# A nanobody at the surface of shikimate kinase

We begin with a nanobody whose CDR3 loop reaches across shikimate kinase from Bacillaceae, with CDR1, CDR2 and part of the framework settling alongside.

The target: MNDRIYLTGFMGSGKTTVGQALGKALGYQVIDTDQWIEEDQQKKIKEIFNEGGEKLFRSLETAALRELTQKKAVITTGGGIILKEENRQIMKGSGTVIFLDCAIEEVIRRTSNDDSRPLLKEKSKGDIQSMYEDRLPLYKEADIHLDTTGRSILEIVAELKSAMLK

The starting binder: QVQLVESGGGLVQAGGSLRLSCAASGSTLYFDVMGWYRQAPGKQREVVATSYSDDTTVYADSVKGRFTISRDNDKNTVDLQMNNLKPEDTADYYCRASADYGRDDFLLYWGQGTQVTVSS

Backbone model:
Amino acid sequence: MNDRIYLTGFMGSGKTTVGQALGKALGYQVIDTDQWIEEDQQKKIKEIFNEGGEKLFRSLETAALRELTQKKAVITTGGGIILKEENRQIMKGSGTVIFLDCAIEEVIRRTSNDDSRPLLKEKSKGDIQSMYEDRLPLYKEADIHLDTTGRSILEIVAELKSAMLK
Amino acid sequence: QVQLVESGGGLVQAGGSLRLSCAASGSTLYFDVMGWYRQAPGKQREVVATSYSDDTTVYADSVKGRFTISRDNDKNTVDLQMNNLKPEDTADYYCRASADYGRDDFLLYWGQGTQVTVSS
Repeated sequence: MNDRIYLTGFMGSGKTTVGQALGKALGYQVIDTDQWIEEDQQKKIKEIFNEGGEKLFRSLETAALRELTQKKAVITTGGGIILKEENRQIMKGSGTVIFLDCAIEEVIRRTSNDDSRPLLKEKSKGDIQSMYEDRLPLYKEADIHLDTTGRSILEIVAELKSAMLK
Repeated sequence: QVQLVESGGGLVQAGGSLRLSCAASGSTLYFDVMGWYRQAPGKQREVVATSYSDDTTVYADSVKGRFTISRDNDKNTVDLQMNNLKPEDTADYYCRASADYGRDDFLLYWGQGTQVTVSS
């Protein structure tokens, strides 16, 4: 089993919750890339975007991934981390990449009360689905794909452990 | 305000070619994703081709080898060269651009669409 286990997926796919449960089940620490960047920069992600935009943030994601190749951890990632090929290559070259997938109806339900994404709350189901479709080919580059729709955390963790042992 | 303006649609015979163009105006924002969608009458909208800011491109299986997406990040334009057109390519074609706005919140823009009709 690899020392780095990366969880990727669209918003609302349960990366944070699954990551914490998987880390506990494996005895791995859990590290979130967005939180890592915030602690390193002493700034919130929103402030980083306001100062240097997406280009700055993607470079900070890449730097974080390079540092994390030294850790034994479950690593939860932002939904856009797969948009940069170098990030995908670092993750695939240094650990197991897991795509957590979820039906768009569940994504909408899970994010409908999420004040941290005010622009998302203004978007139609069709808009959210199109964002998912844009990213799906890149998410599918992962080593393991798991649909989390309607499944308990315990079921998800058990299946992930089984998949990683093959 | 950001506006996406498509051009290049029209009527063409099967086997022919068209080049669609899309320009984003009113912003210096770099888009991480630009692409083309299409919707045929009575069908759901589908992705045709996607261009990412690092020059990665992805195509729907139905258009691979026939369509080529290209983008110019300096001009904020994305083009779709459509070759060997078939009647099944008949649809309204829509340009789209998006950017992350922190924590998976996002900006999303659609063009108004340009009609492509491929006659036999």

Numbering runs sequentially along each chain, rather than by an antibody scheme. CDR3 meets the target's Arg58, Arg135 and the stretch from Arg117 to Lys123. CDR1 lies against the target's Glu54 and Leu83, CDR2 near its Glu85 and Pro137, and the framework beside its Ser130 and Asp134.

All structures and effects here come from computation, not experiment. Each round makes a change to the best design so far, which we call the reference.

## The base and body of CDR3

Should Arg96→Lys be adopted, the target is predicted to be held more tightly. At the base of CDR3, lysine does what arginine did, hydrogen bonding to the side chain and backbone of the target's Ser130 and forming a salt bridge with its Asp134. The contacts leave the gain unexplained. Lys96 enters the reference.

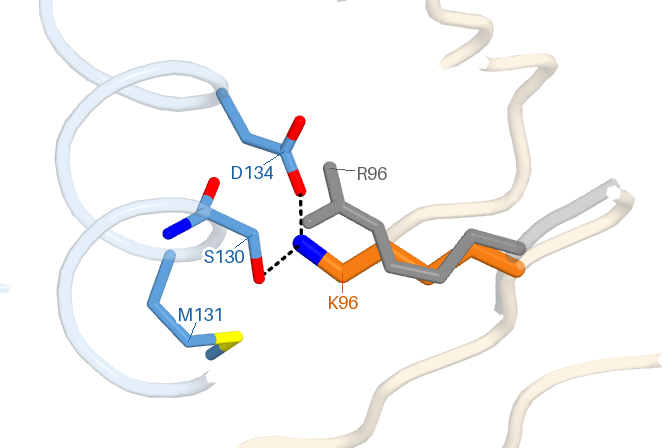
Arg96→Lys beside the target's Ser130, Met131 and Asp134, with the old side chain gray, the new one orange and target residues blue. Here and below, any dashes link polar atoms that lie close in one sampled model; the text counts only contacts that most of the models share.

As for Tyr101→Thr, also in CDR3, the model has it binding more tightly. Tyrosine touches the target's Phe49 and Leu119 and hydrogen bonds to its Asn50. Threonine keeps only the Phe49 contact, while the binder's Arg103 comes against the target's Asp34. Perhaps the smaller side chain lets the loop settle. We carry Thr101 forward.

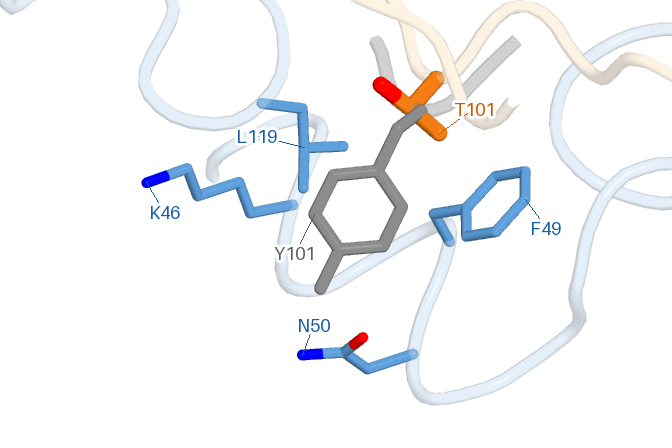
Tyr101→Thr with the target's Lys46, Phe49, Asn50 and Leu119.

In the Phe106→Tyr variant, the computed interaction is weakened. This CDR3 phenylalanine nestles among the target's Met11, Leu120, Lys123 and Met131. Tyrosine keeps the methionines and reaches Arg135, but loses Leu120 and Lys123, including a backbone hydrogen bond to the latter. The added hydroxyl probably suits this largely greasy pocket poorly, and Phe106 stays.

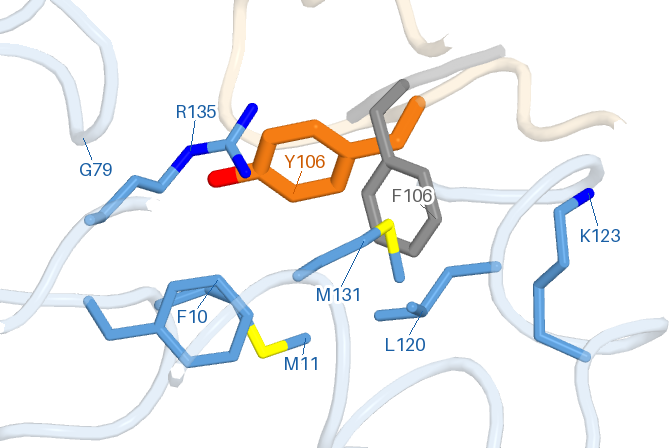
Phe106→Tyr among the target's Met11, Leu120, Lys123, Met131 and Arg135.

## Across CDR1 and CDR2

If the binder undergoes Asp55→Gly, we expect the complex to form about as readily. Neither residue at this CDR2 position makes lasting contact with the target, which may be why removing the side chain matters little. The reference keeps Asp55.

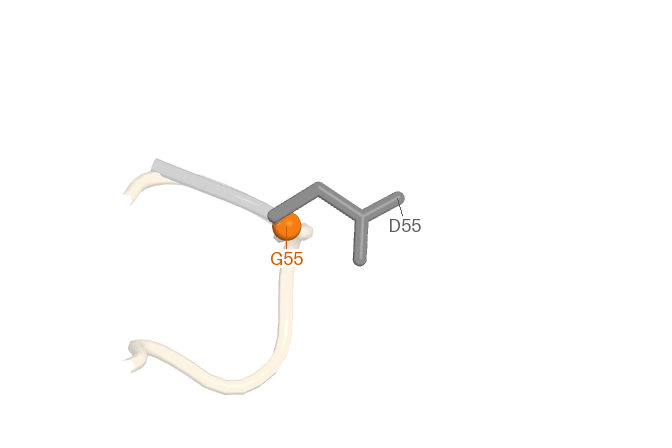
Asp55→Gly, with no target residue close enough to be drawn.

Carrying Asp32→Asn, the binder is predicted to bind better than the reference. The CDR1 aspartate forms a salt bridge with the target's Arg58, but also sits against its negatively charged Glu54. Asparagine gives up the bridge, hydrogen bonds to Glu54 and still touches the target's Leu83. Relief of repulsion plausibly outweighs the lost pairing. Asn32 joins Lys96 and Thr101 in the reference.

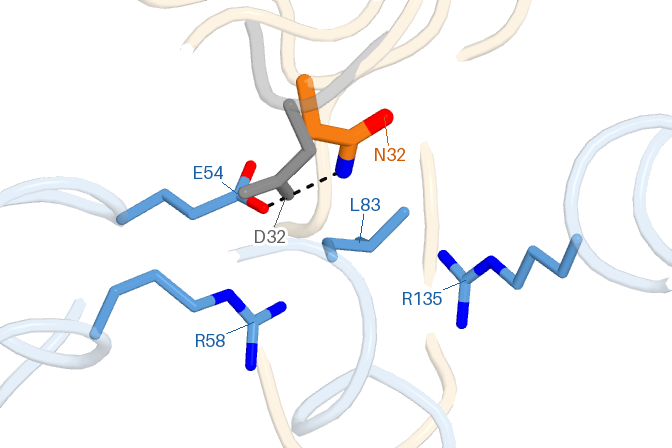
Asp32→Asn with the target's Glu54, Arg58, Leu83 and Arg135.

Variant Val58→Glu behaves in the model as a severely compromised binder. Both side chains rest on the target's Pro137 from CDR2, but a proline ring offers a carboxylate nothing to replace the water it displaces, a likely cost. Farther away, the binder's Tyr30 loses touch with the target's Glu54 and Lys55. We keep valine.

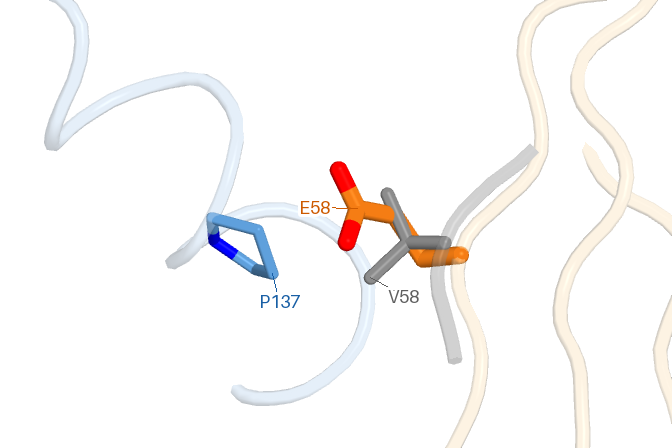
Val58→Glu against the target's Pro137.

## Charged patches and their neighbors

Should we make Lys96→Glu, the predicted hold on the target becomes far weaker. The hydrogen bonds to the target's Ser130 disappear, and the salt bridge with its Asp134 gives way to neighboring negative charges. Attraction has apparently turned into repulsion, so Lys96 stays.

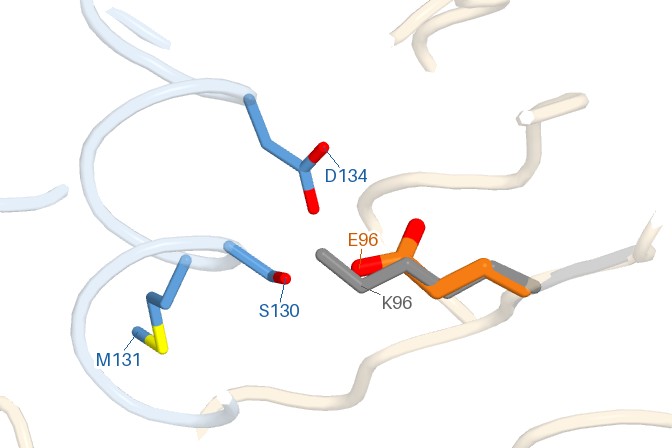
Lys96→Glu beside the target's Ser130, Met131 and Asp134.

With Asp105→Glu in CDR3, modelled binding is much like the reference's. Either acid lies along the target's Arg117 and Leu119 and hydrogen bonds to the backbone of its Leu119 and Leu120. Glutamate adds a salt bridge to the target's Lys46, but the binder's Arg103 loses one with the target's Asp34. These may cancel, and we retain aspartate.

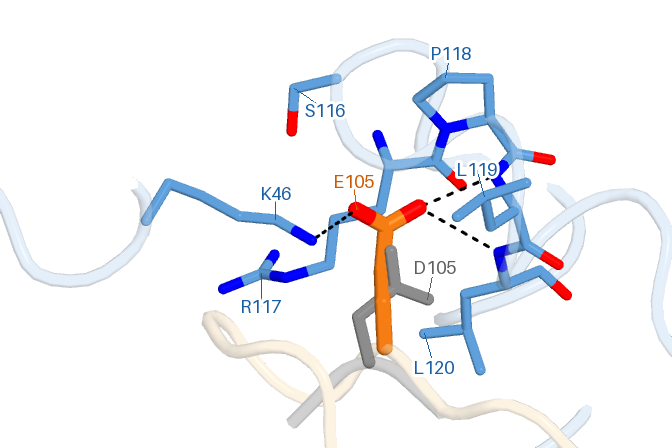
Asp105→Glu with the target's Lys46, Arg117, Leu119 and Leu120.

In the Tyr30→Arg variant, the predicted interaction is essentially preserved. The CDR1 tyrosine leans on the target's Glu54 and Lys55, whereas arginine finds no stable partner, even with that glutamate nearby. This contact seems to contribute little. The reference is unchanged.

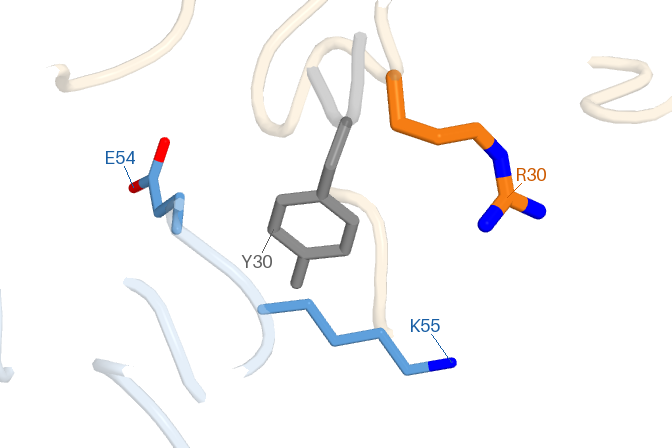
Tyr30→Arg near the target's Glu54 and Lys55.

If the binder takes Ser98→Tyr, its complex is expected to form less readily. The small CDR3 serine touches the target's Met131, and tyrosine extends to its Asp134 too. However, the binder's Lys96 loses its hydrogen bond to the target's Ser130 backbone, and the binder's Asp104 swaps the target's Arg117 for Arg135. The ring may crowd its neighbors out of place. Serine stays.

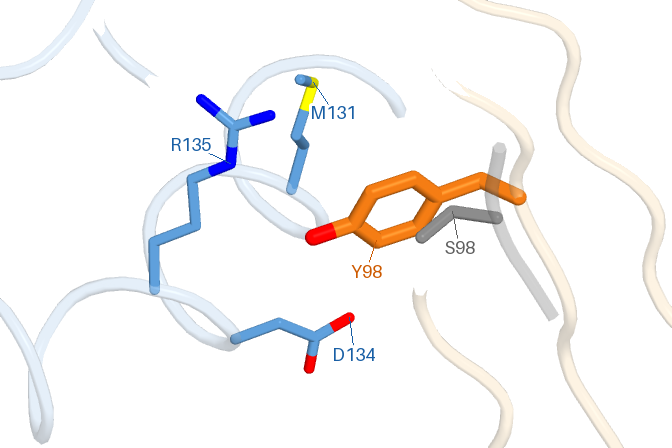
Ser98→Tyr with the target's Met131, Asp134 and Arg135.

Carrying Asp100→Lys, the binder is predicted to bind far worse. This CDR3 aspartate forms salt bridges with the target's Arg58 and Arg135, despite lying near its Glu54. Lysine still touches the target's Phe49 and Glu54, but brings positive charge to those arginines. They evidently govern which charge belongs here, and we keep Asp100.

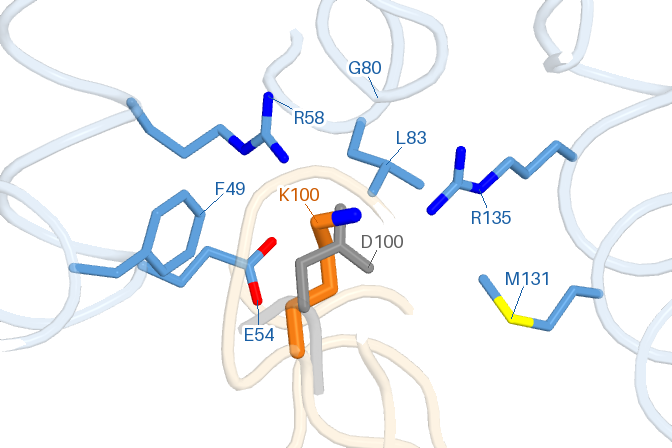
Asp100→Lys among the target's Phe49, Glu54, Arg58 and Arg135.

## The rim around Leu83 and Pro137

Variant Val58→Met is computed to be roughly equivalent to the reference. Methionine covers the target's Pro137 as valine does. Set beside the glutamate result, this suggests that nonpolar character matters here more than exact shape. Valine remains.

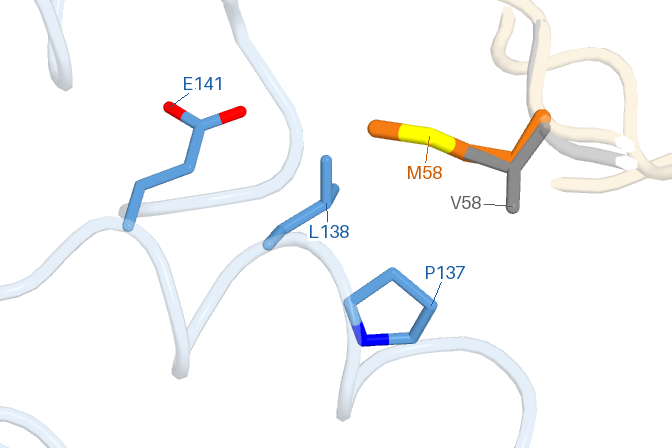
Val58→Met with the target's Pro137, Leu138 and Glu141.

Should Asn32→Ser be adopted, the predicted grip is about equally tight. Serine preserves the hydrogen bond to the target's Glu54, though it no longer nestles against that residue or Leu83. A neutral hydrogen bond donor appears sufficient, consistent with our reading of the original aspartate. We stay with asparagine.

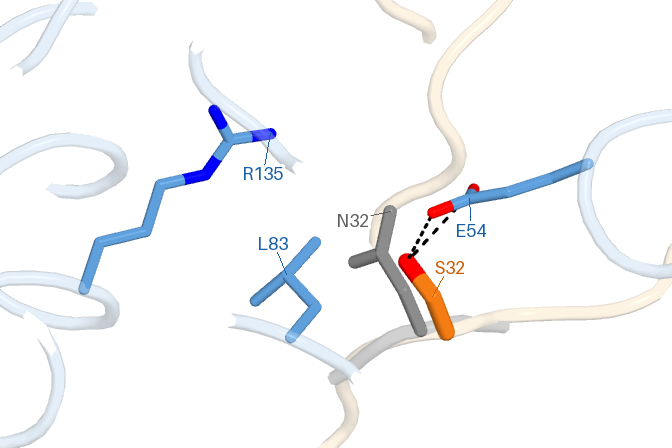
Asn32→Ser with the target's Glu54, Leu83 and Arg135.

For Thr56→Val in CDR2, the prediction is binding on a par with the reference. Replacing the hydroxyl with a methyl trades a hydrogen bond to the target's Arg88 for contact with its Glu85. The hydrogen bond looks dispensable, but with no gain, threonine stays.

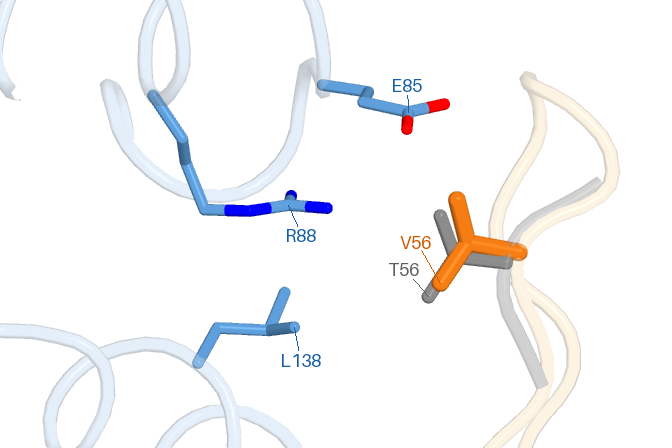
Thr56→Val with the target's Glu85, Arg88 and Leu138.

In the Tyr52→Phe variant, the modelled interaction holds about steady. The CDR2 ring still lies against the target's Leu83 and Leu138, while the hydrogen bond to its Asp134 backbone goes with the hydroxyl. The ring presumably supplies most of what this residue offers. We retain Tyr52.

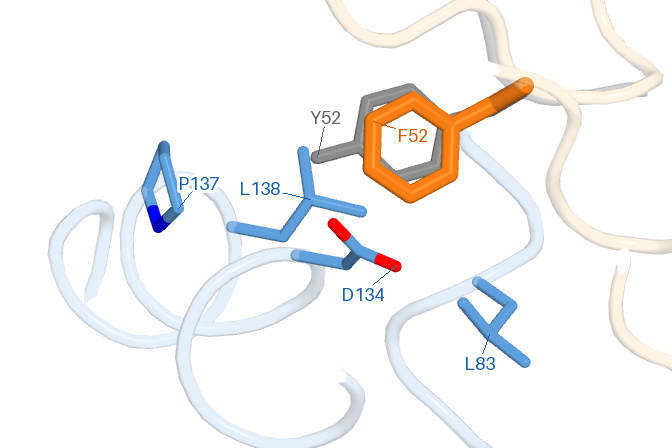
Tyr52→Phe with the target's Leu83, Asp134, Pro137 and Leu138.

## Around Met131 and Asp134

If the binder undergoes Phe106→Leu, the complex is predicted to form about as readily. Leucine loses side-chain contact with the target's Met11 and Lys123, yet keeps Leu120, Met131 and the backbone hydrogen bond to Lys123. Tyrosine lost both Leu120 and that bond, so a nonpolar fit that preserves them may count for more than an aromatic ring. Phenylalanine stays.

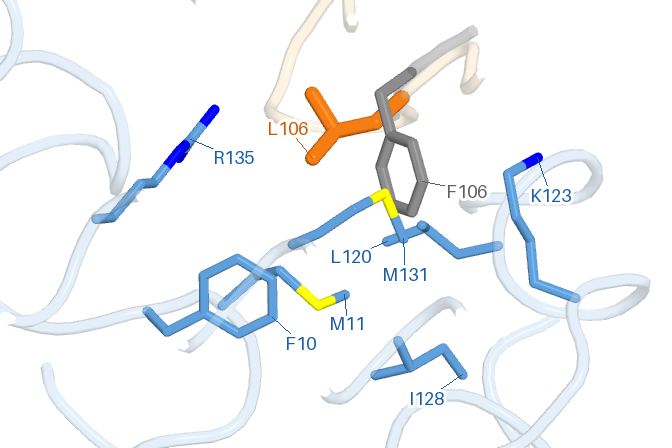
Phe106→Leu among the target's Met11, Leu120, Lys123, Ile128 and Met131.

Carrying Lys96→Ser, the binder has far poorer predicted affinity. Short, neutral serine holds neither the target's Ser130 nor its Asp134, and a new salt bridge from the binder's Arg45 to the target's Asp127 does not compensate. So repulsion need not be the whole story behind the glutamate result: losing the long, positive side chain seems costly in itself. We keep lysine.

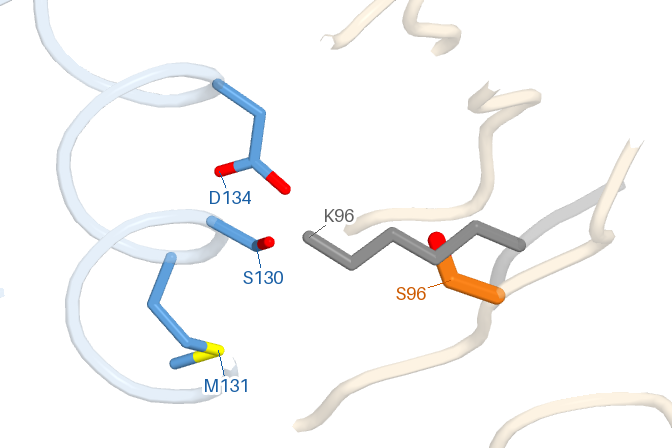
Lys96→Ser beside the target's Ser130, Met131 and Asp134.

Variant Val33→Arg behaves, by prediction, as a much weaker binder. The CDR1 valine rests against the target's Asp134. Arginine instead touches the target's Leu83 and forms a salt bridge with its Glu54, but approaches its positively charged Arg135, and the binder's Asn32 loses its own hydrogen bond to Glu54. Repulsion and displacement probably cost more than the bridge returns. Valine stays.

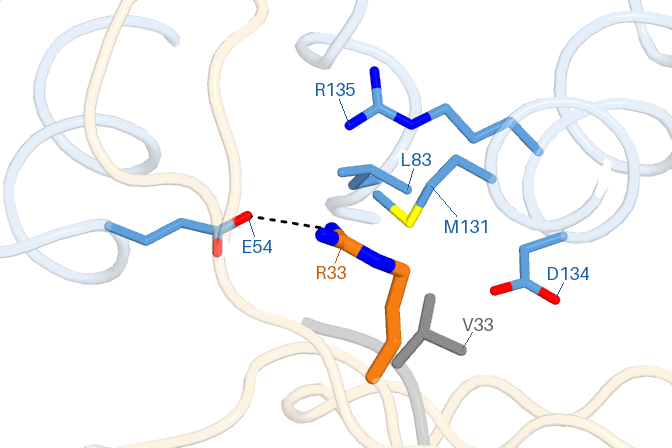
Val33→Arg among the target's Glu54, Leu83, Asp134 and Arg135.

## What the target asks of a binder

The best design overall carries Arg96→Lys, Tyr101→Thr and Asp32→Asn. It is predicted to bind far better than the starting nanobody, with a confidently modelled interface.

Its sequence: QVQLVESGGGLVQAGGSLRLSCAASGSTLYFNVMGWYRQAPGKQREVVATSYSDDTTVYADSVKGRFTISRDNDKNTVDLQMNNLKPEDTADYYCKASADTGRDDFLLYWGQGTQVTVSS

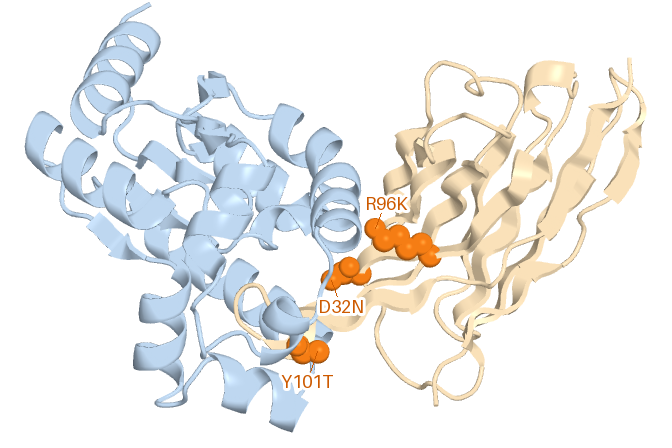
The final complex, with the target pale blue, the binder pale orange and the side chains that differ from the start as orange spheres.

The predictions favor matched charges in CDR3: a long, positive side chain at binder position 96, preferably lysine, for the target's Ser130 and Asp134, and an acid at 100 for its Arg58 and Arg135. At binder position 32, they favor a neutral hydrogen bond donor facing the target's Glu54.

They also favor nonpolar side chains on nonpolar surfaces: phenylalanine or leucine at binder position 106 against the target's Leu120 and Met131, and valine or methionine at 58 against its Pro137. Compact residues fare better than the bulky alternatives tried at binder positions 33, 98 and 101. Positions 30, 55 and 56 tolerate the changes tested, as does the ring at 52 without its hydroxyl, and either acid serves at 105.

On the binder, the predictions argue against reversing the charge at 96 or 100, trimming 96 to serine, placing an acid at 32 or 58, and adding a hydroxyl to the ring at 106. A new salt bridge is no guarantee of better predicted binding, because so much depends on which charges lie beside it and which contacts it displaces.